Nanobody variants against a Commensalibacter DUF2849 protein

The target is a DUF2849 domain-containing protein from Commensalibacter: MVTINKNAKEELKSVITANRFADGRVVWLTDQGYWSVKLEEAQVISSQSDLEFAQEQAKKDVAAQYIIDPYSVELNSNNIPLTTREQVRAFGPSTHPEFNPRSIQETIPNE

The starting nanobody, numbered sequentially along its chain, is: EVQLVESGGGLVQAGGSLRLSCVASGITIDDNFIAWYRQPPGNERDWVATIYKSMTRYADSVKGRFTVSRDNAKNTLYLQMNSLEPEDTATYYCWDRDNQIWGQGTLVTVSS

Backbone model:
Amino acid sequence: MVTINKNAKEELKSVITANRFADGRVVWLTDQGYWSVKLEEAQVISSQSDLEFAQEQAKKDVAAQYIIDPYSVELNSNNIPLTTREQVRAFGPSTHPEFNPRSIQETIPNE
Amino acid sequence: EVQLVESGGGLVQAGGSLRLSCVASGITIDDNFIAWYRQPPGNERDWVATIYKSMTRYADSVKGRFTVSRDNAKNTLYLQMNSLEPEDTATYYCWDRDNQIWGQGTLVTVSS
């Protein structure tokens, strides 16, 4: 049996989300400093220093009018948002896997 | 107009060190999030490090080996690369995240 193998402070995971100013879409801050429409590309933040860095990135992007309303979203151990509201916000259009719009990401420049 | 110009690339043996420079014009590098990326031959660009003011972040693959710094008087960002491995072979780019401007790159080749 696993007795104590979780240090809640180091295993608290979060991502930064916002809405993109240009089109209102839900976006997530990536490890590389871009805002992606895909939660699976988001930087999973598990340290206070990385959280502070990401929050400063978001503040600057608000000031530059690239995004609006940034906030952090806590994840469970499986990288799923903790609340139903945030799950719906992240996964709403993908309730039909056969219609998963991988190509619909054309609004995110790959080049 | 914003420009970033990388330099300092070259051929180096594994275990060696190299320092790259990124000279900026049209911005003040201390005011923006500036990053280093690298593109290994035939692969996509990978994030290496980012600096903003006194804050830095590094990719796990380079932590402890690479250090980013800057000289504000010269408007220049540096990437000190130590303990180089063949997997570090790539074209290295400086990127101004806030203006989304890339430099032209400098090639680093690490021989085994």

All structures and binding effects here come from computation rather than measurement.

Variant 1. The swap F33W alters a CDR1 residue of the binder that rests against F53, E56, Q57 and K60, a helical stretch of the target. After F33W, the predicted affinity is much lower. The variant has no reliable placement on the target, so its contacts cannot be read. Tryptophan's double ring is probably too large for the space that phenylalanine fills. The starting design remains the baseline.

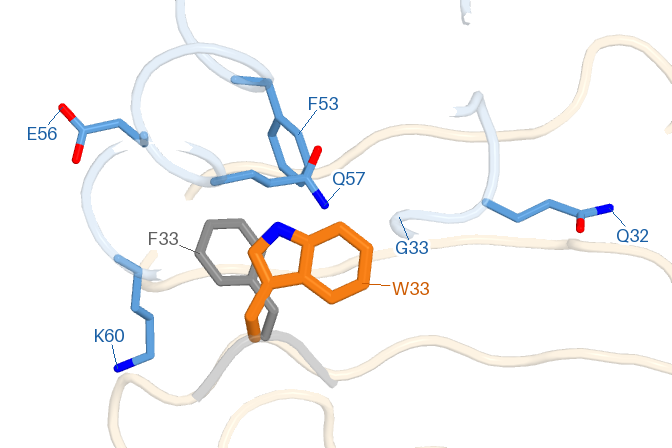
F33W, laid onto the earlier pose near target F53, E56, Q57 and K60, with the old side chain gray, the new one orange and target residues blue. Only one of the repeated predictions is pictured each time, with dashes for its possible hydrogen bonds; the text counts only contacts that most of the models share.

Variant 2. A change is made to the binder's CDR2: R57N. The arginine forms a salt bridge with target D50, hydrogen-bonds to the backbone of target D31 and lies against target F53. The predicted outcome for binding is a decline. No dependable bound structure emerges, but asparagine, short and neutral, likely lacks the reach and charge this spot favors. R57 stays.

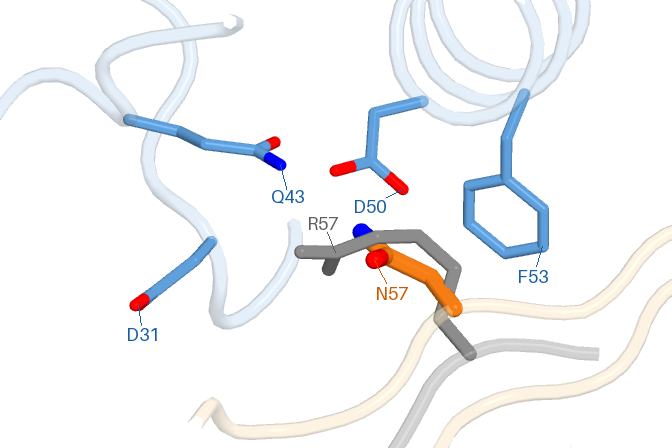
R57N with target D31, Q43, D50 and F53.

Variant 3. R97Y replaces a CDR3 arginine that pairs with target D61, hydrogen-bonds to the backbone of target G33 and leans on target Q57. Once R97Y is introduced, the nanobody is expected to be a far weaker binder. Its position on the target becomes uncertain. Tyrosine cannot form the salt bridge, and its stiff ring is unlikely to reproduce arginine's other contacts. The swap is dropped.

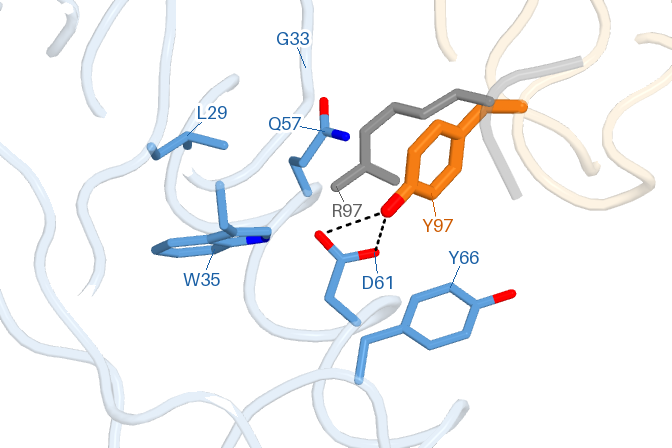
R97Y with target G33, W35, Q57 and D61.

Variant 4. R57F puts an aromatic ring in place of the binder arginine that touches target D31, D50 and F53. The computed verdict on R57F is sharply reduced binding, with no well-defined complex. Phenylalanine could in principle stack on target F53, but it has neither a charge nor a side-chain hydrogen-bond donor, so the polar partners probably matter here. The baseline is unchanged.

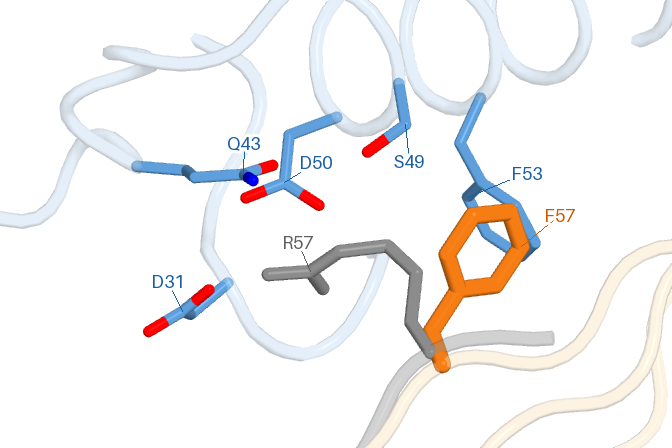
R57F, laid onto the earlier pose, with target D31, Q43, D50 and F53.

Variant 5. D31Q changes the binder's own D31, in CDR1, whose backbone hydrogen-bonds to target K60. Relative to the baseline, D31Q makes a roughly equivalent binder in the prediction. Glutamine keeps the same bond. A main-chain contact can survive a change of side chain, which likely explains why losing the charge matters so little. The baseline keeps its aspartate.

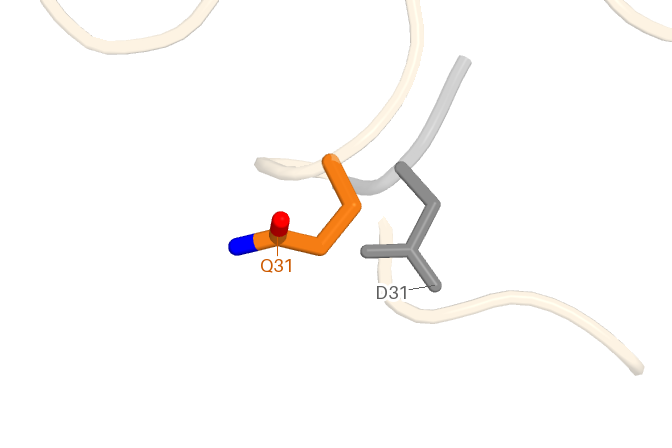
D31Q, with no target residue near enough to be drawn.

Variant 6. D98Y removes a CDR3 aspartate that sits against target K60 and forms a salt bridge with it. After D98Y, the modelled affinity is lower, and the way the variant docks is unclear. A bulky neutral ring presumably makes a poorer partner for the lysine than a small carboxylate does. D98 is retained.

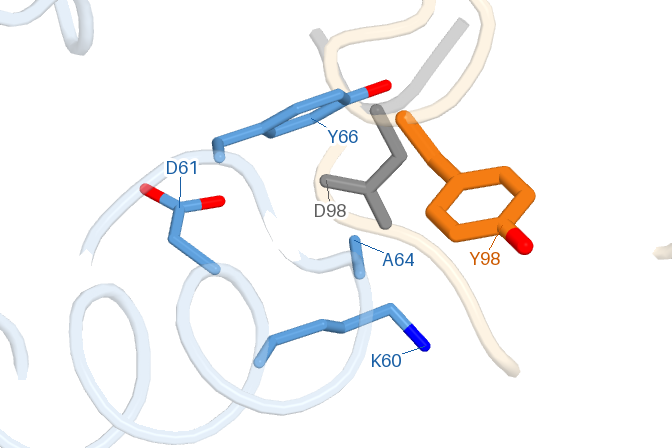
D98Y with target K60, D61, A64 and Y66.

Variant 7. Another change is made at binder position 57: R57K, exchanging the arginine that contacts target D31, D50 and F53. The predicted outcome for binding is an improvement. Lysine gives up the D50 salt bridge but keeps the bond to the target D31 backbone, lies against target D31 and F53, and adds a hydrogen bond to target Q43. Taken with the asparagine and phenylalanine results, this suggests that a long, positive hydrogen-bond donor matters more than that particular salt bridge. R57K enters the baseline.

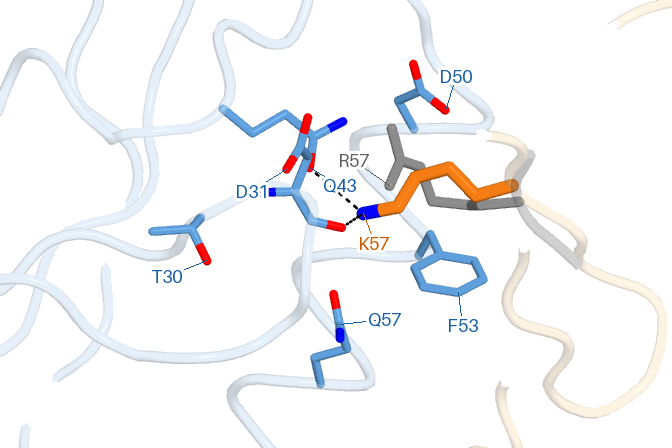
R57K with target D31, Q43, D50 and F53.

Variant 8. F33W is now made in the binder carrying K57, where F33 still touches target F53, E56, Q57 and K60. Once F33W is introduced, the nanobody is predicted to become a weaker binder. Again no trustworthy pose is found. The lysine does not rescue this swap, consistent with limited room around the ring itself. F33 stays.

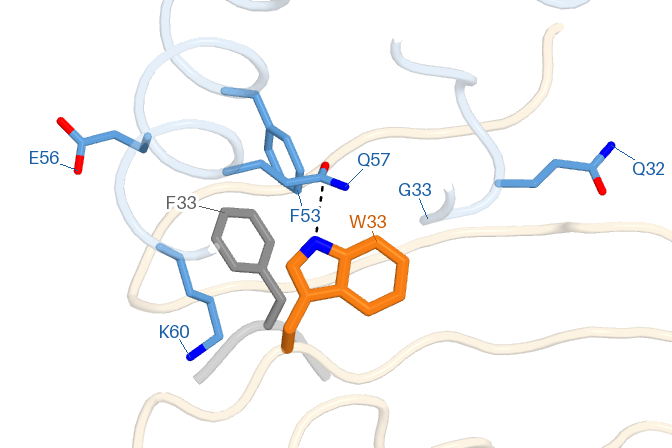
F33W with target F53, E56, Q57 and K60.

Variant 9. Y52R replaces a CDR2 tyrosine that, in the baseline, lies across target E56 and K60. The predicted verdict on Y52R is greatly reduced binding, and the complex is too uncertain to inspect. Arginine might have paired with E56, but it also brings positive charge near K60. Losing a flat ring that covers both side chains is a plausible cause. The swap is set aside.

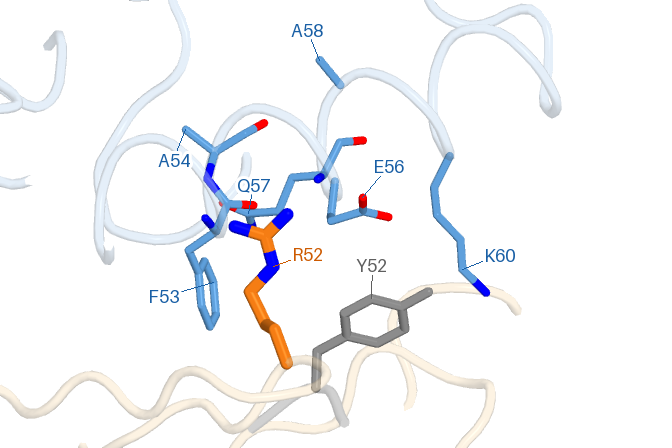
Y52R, laid onto the earlier pose, with target F53, E56, Q57 and K60.

Variant 10. W95V shrinks a residue at the base of the binder's CDR3 that has no consistent contact with the target. Relative to the baseline, W95V is computed to make a far better binder. Valine has no consistent contact either, so the contacts do not explain the gain. One possibility is that removing the bulky ring lets CDR3 settle into a more suitable shape. W95V joins R57K in the baseline.

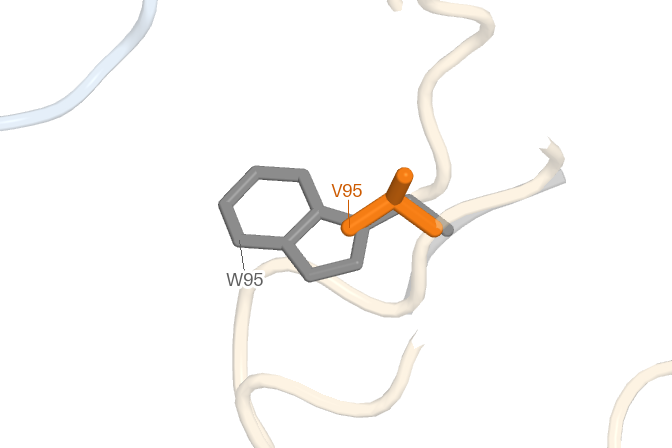
W95V, with no target residue close enough to appear.

Variant 11. Q100W enlarges another CDR3 residue that makes no lasting contact with the target. After Q100W, the predicted affinity is higher. The tryptophan settles against target G33 and Y66, and binder framework residues Y37 and W47 gain hydrogen bonds to target Q32. In exchange, binder N32 loses its bond to target K60, and binder W47 and K57 lose their contacts with target D31. Glycine leaves room for a broad ring and tyrosine offers an aromatic neighbor, so the added packing likely helps, though the rearrangement may also contribute. Q100W is carried forward.

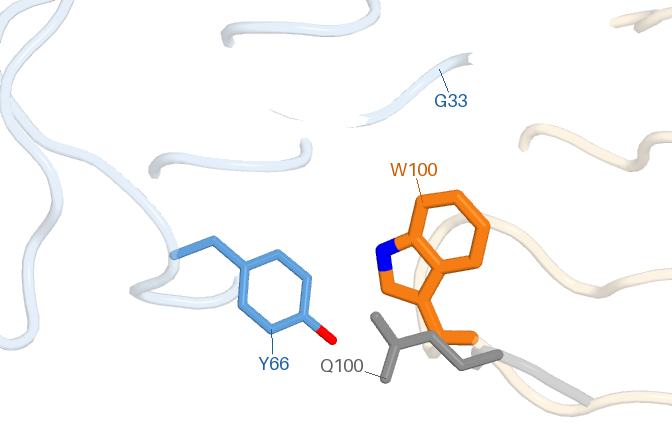
Q100W with target G33 and Y66.

Variant 12. A change is made to this updated binder: R97Y. The arginine still engages target G33, Q57 and D61. The expected outcome for binding is a steep decline, with no convincing docked arrangement. The two nearby CDR3 swaps do not make R97 dispensable, which supports the idea that its charge and hydrogen bonding anchor the loop. R97 stays.

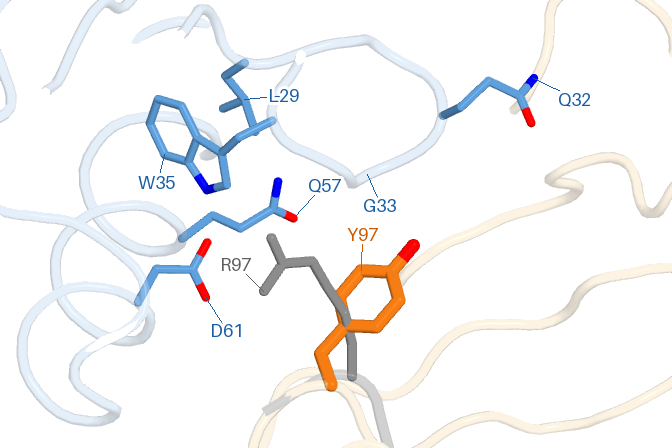
R97Y, laid onto the earlier pose, with target G33, W35, Q57 and D61.

Variant 13. F33Y adds a single hydroxyl to the binder ring that rests on target F53, E56, Q57 and K60. Once F33Y is introduced, the nanobody is modelled as a much weaker binder. Tyrosine keeps those neighbors and even hydrogen-bonds to the backbone of target F53 and Q57, while binder M55 loses touch with target E56. The contacts alone do not account for so large a drop. As with tryptophan, extra bulk may disturb a snug fit, and helical backbone groups, usually already paired, offer little reward for burying a hydroxyl. The baseline keeps F33.

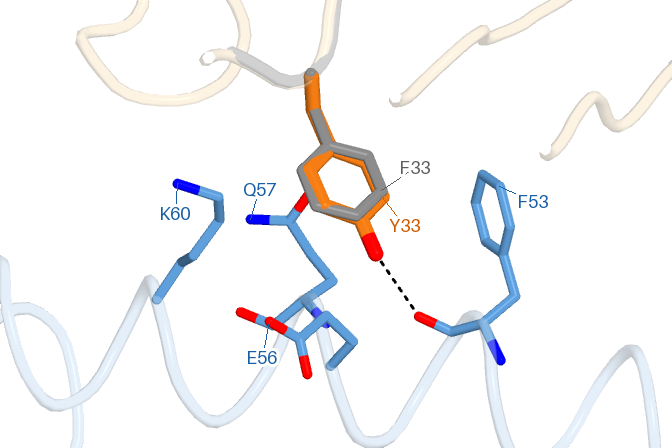
F33Y, with the old binder laid onto the new pose, beside target F53, E56, Q57 and K60.

Variant 14. T56R lengthens a CDR2 residue that only grazes target F53. The computed verdict on T56R is essentially unchanged binding. Arginine also just brushes F53 and finds no new partner, suggesting that this position lies at the rim of the interface. The swap is not adopted.

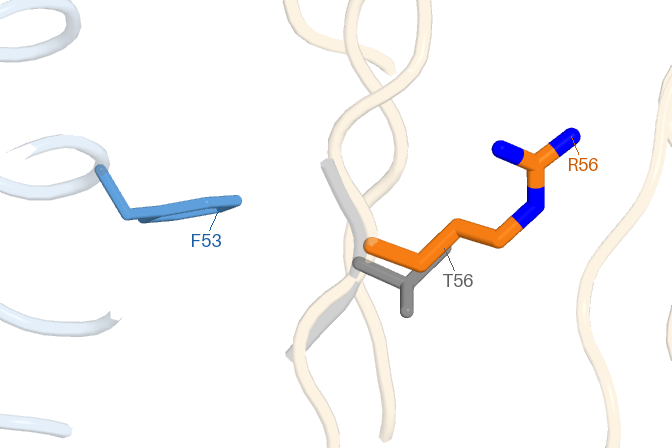
T56R with target F53.

Variant 15. Y52V trims the binder tyrosine that covers target E56 and K60. Relative to the baseline, V52 makes a far poorer binder in the prediction, and no clear binding mode remains. Valine is probably too short to span the two side chains. Since long, flexible arginine also fares badly, the ring's broad face seems to be what counts. Y52 stays.

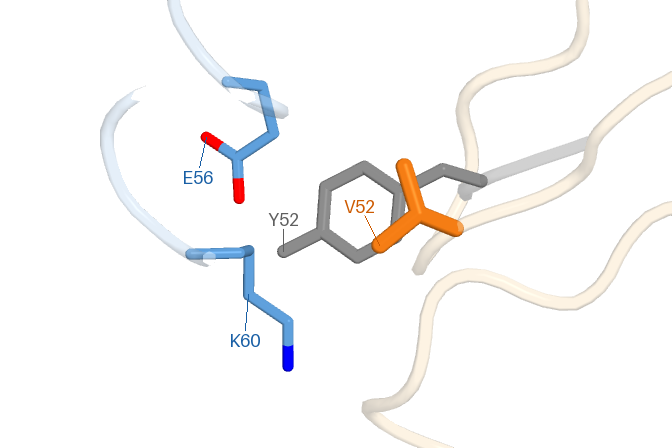
Y52V with target E56 and K60.

Variant 16. K57T replaces the binder lysine, which by now hydrogen-bonds to target Q43 and lies against target F53. After K57T, the expected affinity is much lower. The bound geometry cannot be assigned with confidence. Threonine can donate a hydrogen bond but, like asparagine, is short and uncharged, again pointing to a need for reach and positive charge. K57 is kept.

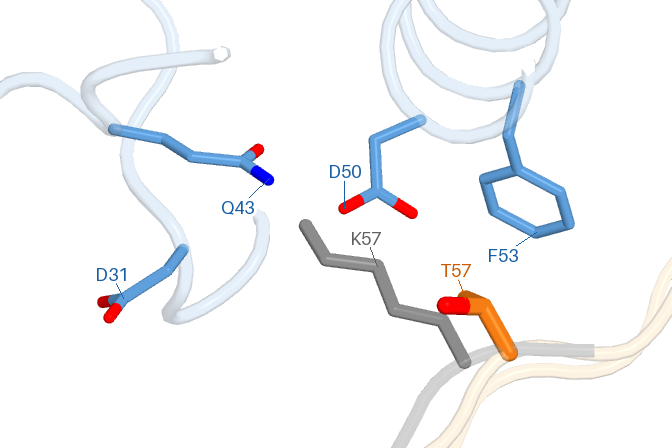
K57T with target D31, Q43, D50 and F53.

Variant 17. A change is made to the binder's CDR2: T50L, at a threonine that sits against target F53. The predicted outcome for binding is a large decline. Leucine still touches F53 and extends to target Q57, but binder R97 loses its own contact with Q57. The larger side chain may therefore intrude on an important neighbor, outweighing any extra hydrophobic contact. T50 stays.

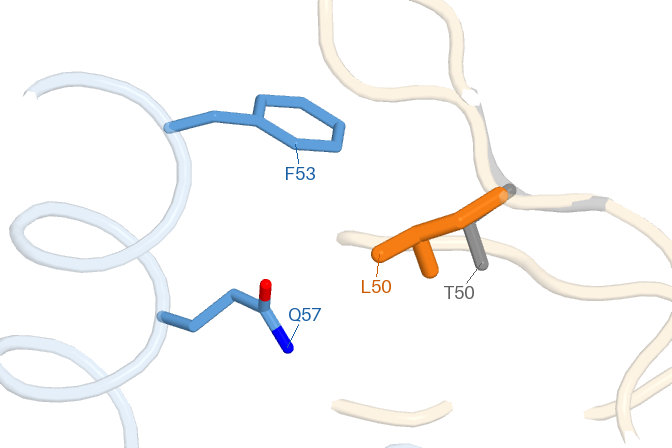
T50L, with the old binder laid onto the new pose, beside target F53 and Q57.

The best design overall carries R57K, W95V and Q100W. It is predicted to bind far better than the starting nanobody, and its interface is modelled with confidence. Its sequence is: EVQLVESGGGLVQAGGSLRLSCVASGITIDDNFIAWYRQPPGNERDWVATIYKSMTKYADSVKGRFTVSRDNAKNTLYLQMNSLEPEDTATYYCVDRDNWIWGQGTLVTVSS

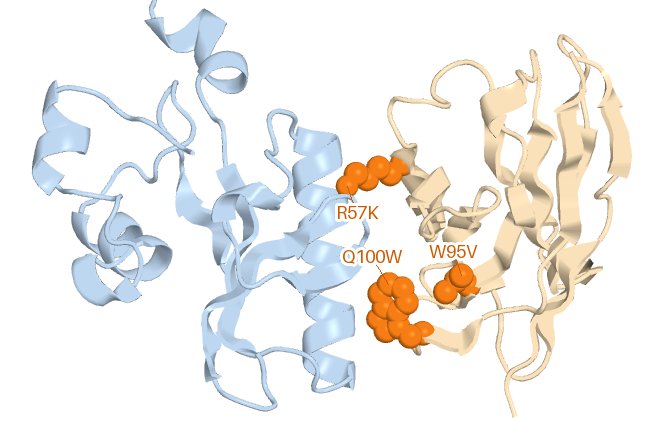
The whole final complex, with the target pale blue, the binder pale orange and the side chains that differ from the start as orange spheres.

The predictions favor a binder that fits closely over the target's helical face of F53, E56, Q57 and K60. On the binder, that means phenylalanine at 33, the broad ring of tyrosine at 52 and a small residue such as threonine at 50, with M55 adding contact to target F53 and E56. Charged side chains flank this patch. Binder R97 pairs with target D61 and bonds to the target G33 backbone, and binder D98 pairs with target K60. Binder position 57 does best with a long, positive residue, lysine more than arginine, reaching target Q43.

Beyond the helix, the predictions favor tryptophan at binder position 100, against target G33 and Y66, and valine over tryptophan at 95, although that residue has no consistent target contact. In the final model, binder framework residues Y37, D46 and W47 also hydrogen-bond to target Q32, and the backbone of binder D98 bonds to target Y66. Binder positions 31 and 56 tolerate the one swap tried at each.

The predictions disfavor enlarging binder residues 33 or 50, removing the ring at 52, making 57 neutral, and trading the charges at 97 or 98 for tyrosine. As F33Y and T50L show, a side chain can gain contacts and still lower the predicted affinity.